Biochemist: The target is a DUF4065 domain-containing protein from Bacillota: MEAYSNIGEVANWFIAHDQNITPKKLQKLLYYAYAWSLVFFNEDVTELDNRLFQADFQAWVHGPVNPSIYEKYKHFGYNVITRPNHAADVLVGNPDLLDLLEQVESVYGQYDGNSLERLTHSEAPWQKARGNARPLDSSNALISDVDMYNYYGQLLGD

Our starting design is an 89-residue minibinder: MTKKEAQALILEFGAIYNKLLGRKLTRRKRARILEEAYEVREELEEDGYEDDYWLRRLYKALNFVAAKIKKYLIEYGAEDEEEDEEDEQ

Where do they meet?

Structural biologist: On a mostly helical site. Binder helix 1 runs from the target's acidic Asp96, Asp99 and Glu102 across its hydrophobic Trp36, Phe40, Val107 and Tyr108, while helix 3 covers target Leu155 and Leu156. All structures and outcomes here are computed, not measured. Each step is compared with the template, the best design so far.

Biochemist: What do K3Y, K4H and Q7N do?

Structural biologist: They are expected to reduce affinity greatly, and the binder cannot be placed reliably. Its Lys3 and Lys4 form salt bridges to the acidic patch in the template, so losing their charges may matter, as may shortening Gln7, which lies against target Phe40.

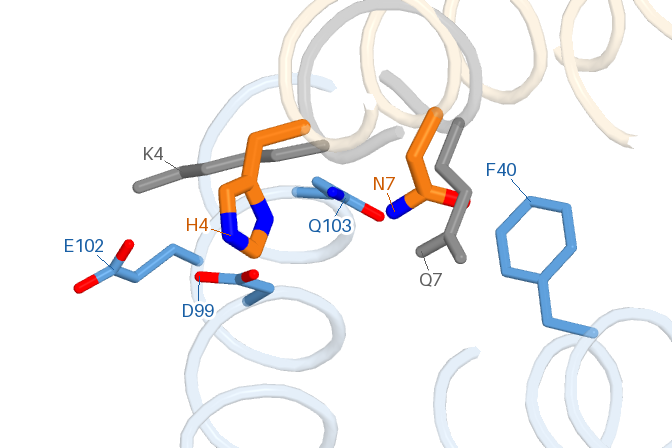
K4H and Q7N overlaid on the template's pose near target Phe40, Asp99, Glu102 and Gln103, with old side chains gray, new ones orange and target residues blue. The close-ups each come from a single predicted structure, whose polar contacts are dashed; the text counts only contacts that most of the models share.

Biochemist: And K4A, L11E and F13L?

Structural biologist: The predicted effect is strongly negative, with no dependable pose. Binder Leu11 normally nestles among target Trp36, Phe40, Val107 and Tyr108, where burying a carboxylate is probably costly. The Lys4 charge also disappears, so the blame may be shared.

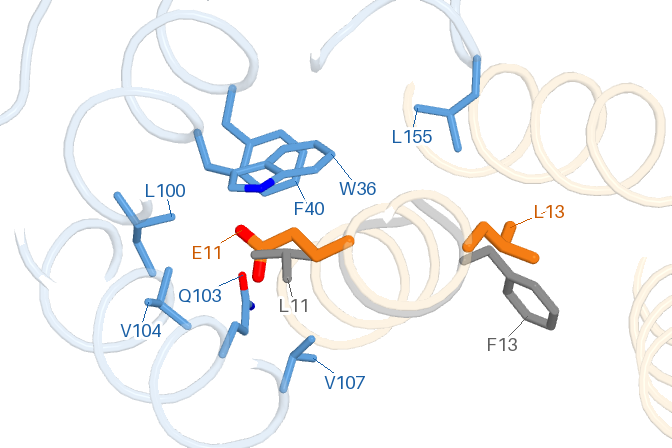
L11E and F13L overlaid near target Trp36, Phe40, Val107 and Leu155.

Biochemist: What about A8Y, L11N and R57Y?

Structural biologist: That variant is far less likely to bind, by the model, and its placement is uncertain. Polar asparagine presumably suits the hydrophobic patch poorly, while the tyrosines might crowd target Gln103 and Leu156, which the original residues touch.

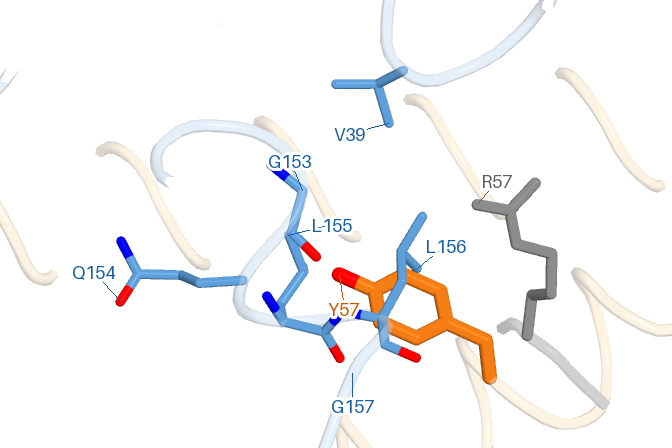
R57Y overlaid near target Val39, Leu155 and Leu156.

Biochemist: How do L11I, R57K and F64Y fare?

Structural biologist: The modelled interaction gets much weaker. Binder Ile11 still occupies the hydrophobic patch, and Lys57 and Tyr64 still meet target Leu156 and Leu155. The salt bridge from binder Lys3 to target Asp96 goes, but the contacts hardly explain so large a drop.

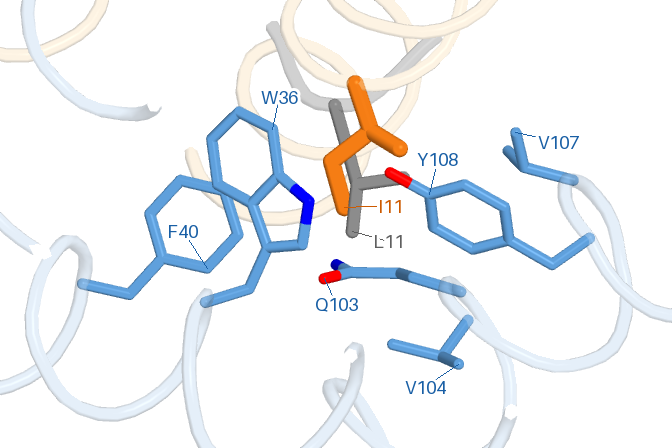
L11I with target Trp36, Phe40, Val107 and Tyr108.

Biochemist: And L11I and R57K with K24M?

Structural biologist: This combination is expected to enhance affinity greatly, and becomes the template. In the binder's loop, Lys24 has no stable partner, whereas Met24 lies against target Arg118 and Leu119, plausibly replacing charge repulsion with nonpolar contact. Binder Glu12 also gains contact with target Val107. The contrast with the previous step could reflect adding Met24, keeping Phe64, or both.

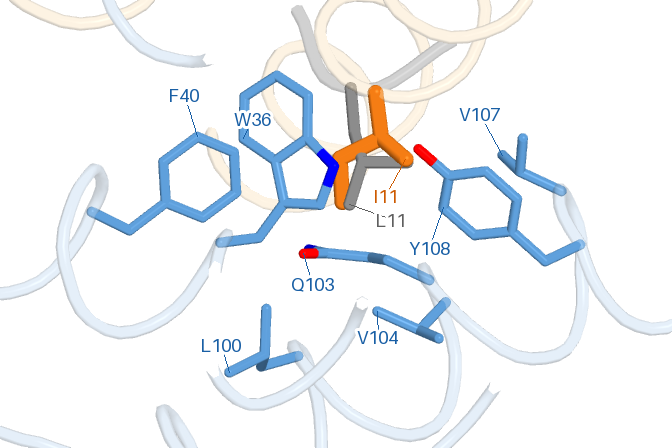
L11I amid target Trp36, Phe40, Gln103, Val107 and Tyr108.

Biochemist: What happens with I10Y and W54P?

Structural biologist: They are predicted to be highly deleterious, leaving no trustworthy pose. Binder Ile10 and Trp54 both touch target Phe40 in the template. Tyrosine may be too bulky there, while proline removes an aromatic surface and can disrupt a helix.

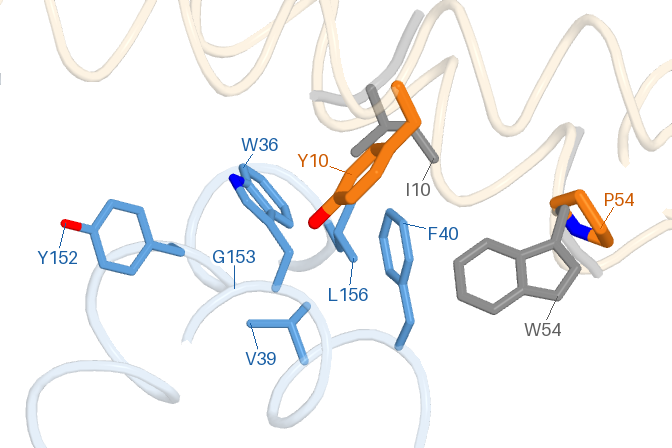
I10Y and W54P overlaid near target Trp36, Phe40 and Leu156.

Biochemist: Take G14D, K60I and A61D.

Structural biologist: Predicted affinity falls sharply, and the arrangement is unresolved. Binder Gly14 and Ala61 sit by target Leu155, and Lys60 by target Leu156. The aspartates probably force charge into tight, nonpolar surroundings.

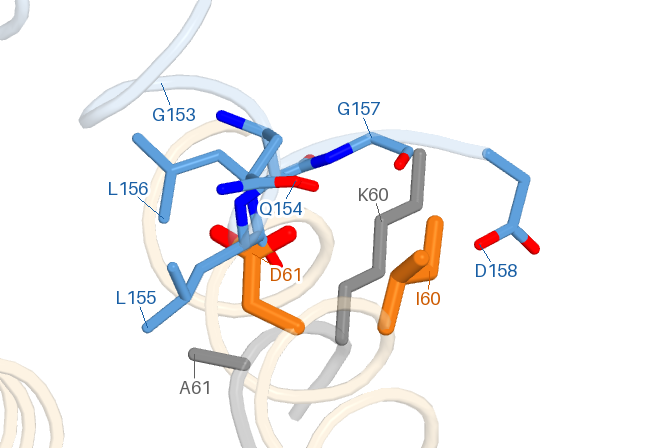
K60I and A61D overlaid near target Leu155, Leu156 and Asp158.

Biochemist: What comes of A15M and L21S?

Structural biologist: The modelled interaction gets weaker. Binder Met15 extends alanine's contact with target Tyr108 to Val107, Tyr111 and Leu119. However, Ser21 gives up leucine's light contacts, and binder Asn18 loses hydrogen bonds to target Ser122 and Glu123. Extra packing in one place may unsettle another.

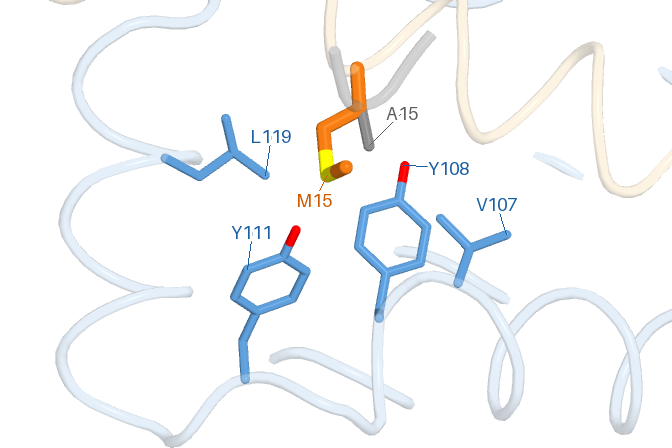
A15M with target Val107, Tyr108, Tyr111 and Leu119.

Biochemist: And Q7L, M24W and K57W?

Structural biologist: By the model, binding becomes much less likely, with no convincing pose. Leucine cannot reproduce binder Gln7's hydrogen bond to target Gln103, and the tryptophans may not fit where flexible side chains meet target Leu119 and Leu156.

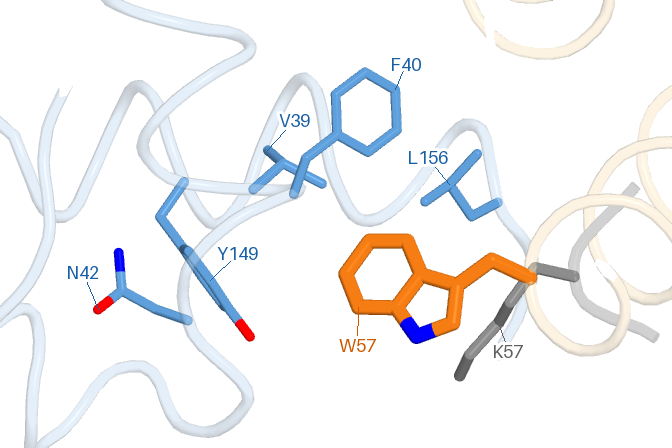
K57W with target Val39, Phe40 and Leu156.

Biochemist: How about I10V and I11T?

Structural biologist: The pair is expected to reduce affinity severely. No reliable placement emerges, but both binder isoleucines ordinarily press against target Trp36 and Phe40. Smaller side chains, one of them polar, probably underfill that patch.

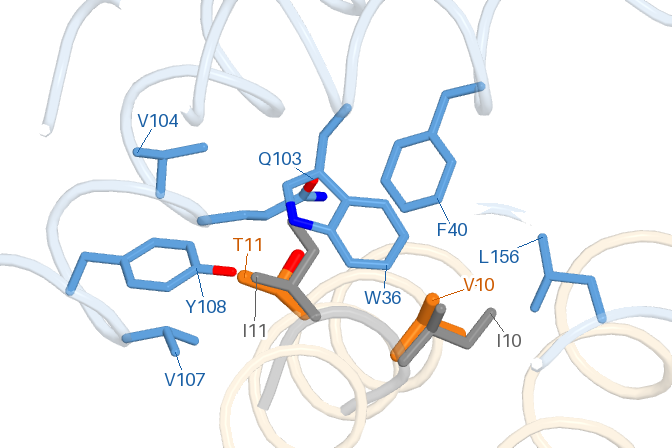
I10V and I11T overlaid near target Trp36, Phe40 and Tyr108.

Biochemist: What do A8E and N18G do?

Structural biologist: The predicted effect is positive, and both enter the template. Binder Glu8 keeps alanine's contact with target Gln103 and adds a hydrogen bond to Ser106. Binder Gly18 surrenders asparagine's hydrogen bonds to target Glu123 and Tyr151 but retains the backbone bond to Ser122, while binder Leu21 settles against that tyrosine. Either the new bond or a closer fit could be responsible.

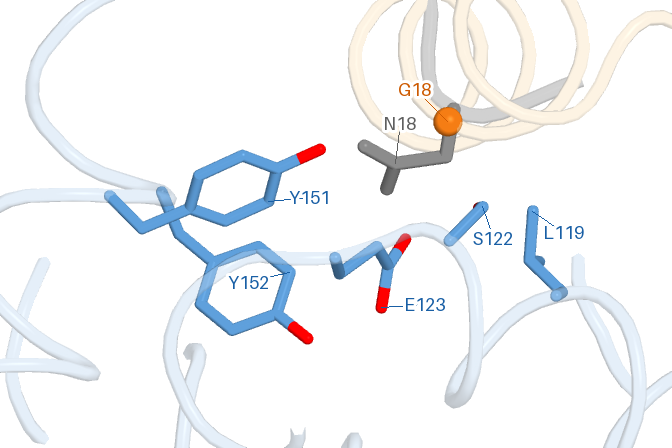
N18G with target Leu119, Ser122, Glu123 and Tyr151.

Biochemist: Then Y17R, A61L and F64R?

Structural biologist: They are predicted to be very deleterious, and the pose is uncertain. Arginines replace binder rings that cover target Tyr151 and Leu155, probably sacrificing nonpolar packing. Leucine may also overcrowd the spot where binder Ala61 makes a backbone hydrogen bond with Leu155.

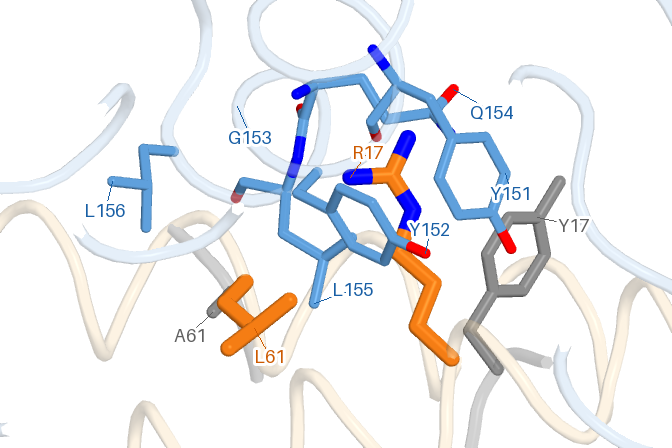
Y17R and A61L overlaid near target Tyr151, Gln154 and Leu155.

Biochemist: What about M24R and V65L?

Structural biologist: The predicted effect is neutral, so the template stays. Binder Arg24 loses methionine's contact with target Leu119 but still touches Arg118, despite their like charges. Binder Leu65 gives up only a glancing contact with target Leu155. Perhaps the loop is flexible enough to accommodate arginine.

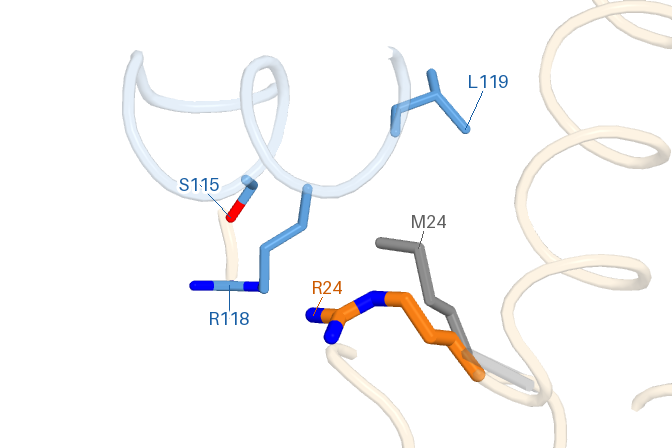
M24R with target Ser115, Arg118 and Leu119.

Biochemist: And Q7H, G14Y and D87Q?

Structural biologist: Expected affinity drops steeply, without a credible pose. Binder Gly14 grazes target Trp36 and Leu155, so tyrosine may find no room. Histidine could also disturb the hydrogen bond to target Gln103, whereas binder Asp87 has no lasting contact to lose.

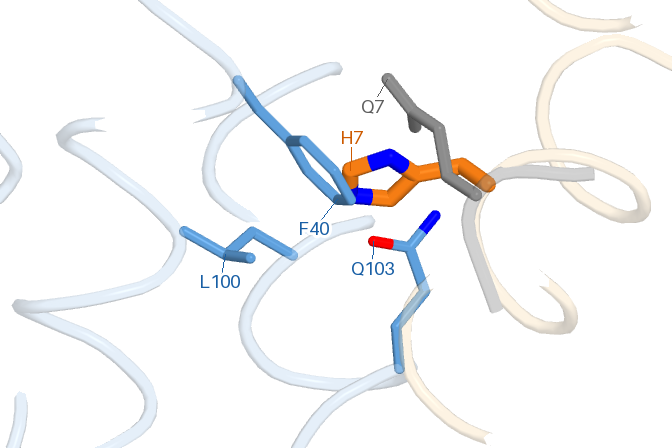
Q7H overlaid near target Phe40, Leu100 and Gln103.

Biochemist: How do F13Y, Y17F and G22K compare?

Structural biologist: The modelled interaction is far weaker. Binder positions 13 and 17 keep their contacts, while Lys22 presses on target Ser122, which glycine only brushes. Binder Met24 loses target Leu119, and Lys4 its packing against target Glu102. The added lysine may displace the loop, though no substitution is isolated.

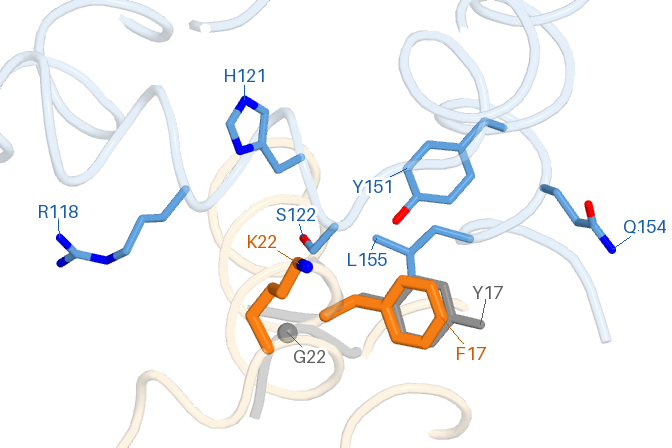
Y17F and G22K with target Arg118, Ser122 and Tyr151.

Biochemist: What follows from L21F and A61M?

Structural biologist: A strongly negative predicted effect, and no settled placement. Binder Leu21 and Ala61 already rest against target Tyr151 and Leu155, so larger side chains may push the surfaces apart.

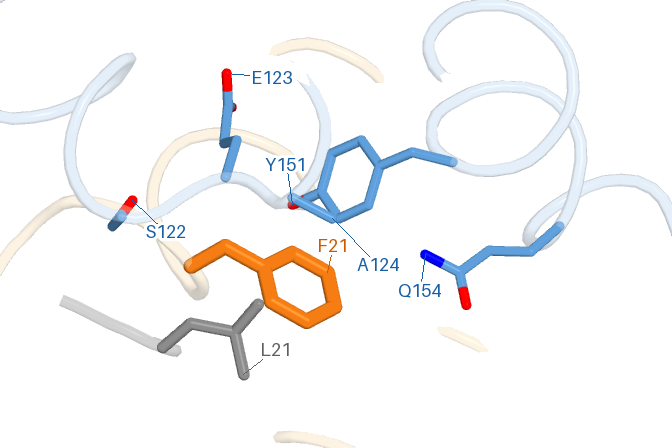
L21F overlaid near target Ser122, Glu123 and Tyr151.

Biochemist: Consider K19M, K57H and K60R.

Structural biologist: They are predicted to be neutral and are not kept. Binder Met19 trades a hydrogen bond to target Tyr111 for contact with Leu119. Binder His57 loses the salt bridge to target Asp158, but it and Arg60 still touch target Leu156. Preserved packing may be what counts here.

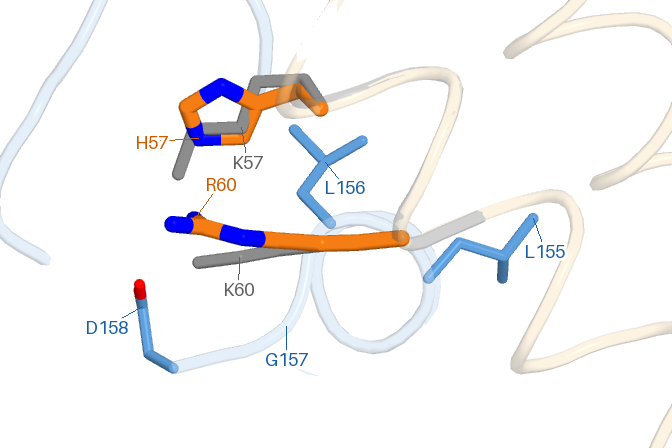
K57H and K60R with target Leu156 and Asp158.

Biochemist: And Q7R, G18S and M24Q?

Structural biologist: Predicted affinity is about the same, and the template stands. Binder Arg7 exchanges a hydrogen bond to target Gln103 for a salt bridge to Asp96. Binder Ser18 bonds to target Glu123 and Tyr151 instead of Ser122, and Gln24 loses target Leu119. Gains and losses may cancel.

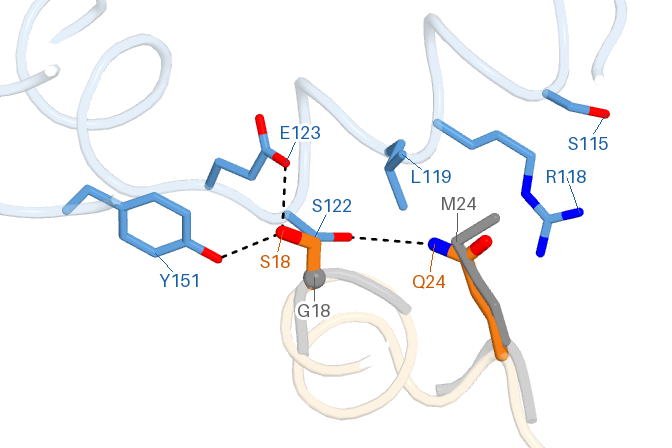
G18S and M24Q with target Arg118, Leu119, Glu123 and Tyr151.

Biochemist: Which design ranks highest overall?

Structural biologist: The one carrying A8E, L11I, N18G, K24M and R57K, predicted to bind far better than the start: MTKKEAQELIIEFGAIYGKLLGRMLTRRKRARILEEAYEVREELEEDGYEDDYWLRKLYKALNFVAAKIKKYLIEYGAEDEEEDEEDEQ

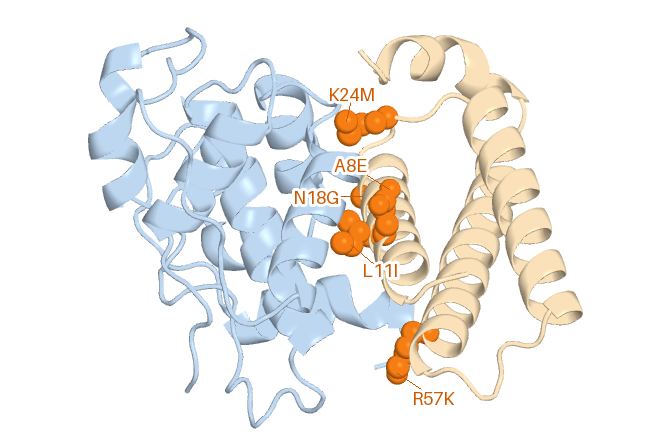
The whole final complex, target pale blue and binder pale orange, with side chains that differ from the start as orange spheres.

Biochemist: So what does this target want from a binder?

Structural biologist: The substitutions come in groups, so individual preferences are inferences. The predictions favor a hydrophobic center, with binder Ile10, Ile11 and Trp54 around target Phe40. Binder Lys3 and Lys4 complement the acidic patch, and Gln7 and Glu8 add hydrogen bonds. Binder Tyr17 and Leu21 cover target Tyr151, Met24 reaches target Arg118 and Leu119, and Ala61 and Phe64 meet target Leu155.

On the binder, they also favor staying small at positions 14, 15, 22 and 61, while 18, 19, 24, 57 and 60 accept some variation. They argue against polar residues at 11, charge or bulk at 14 and 61, proline at 54, and removing the lysines that face the acidic patch.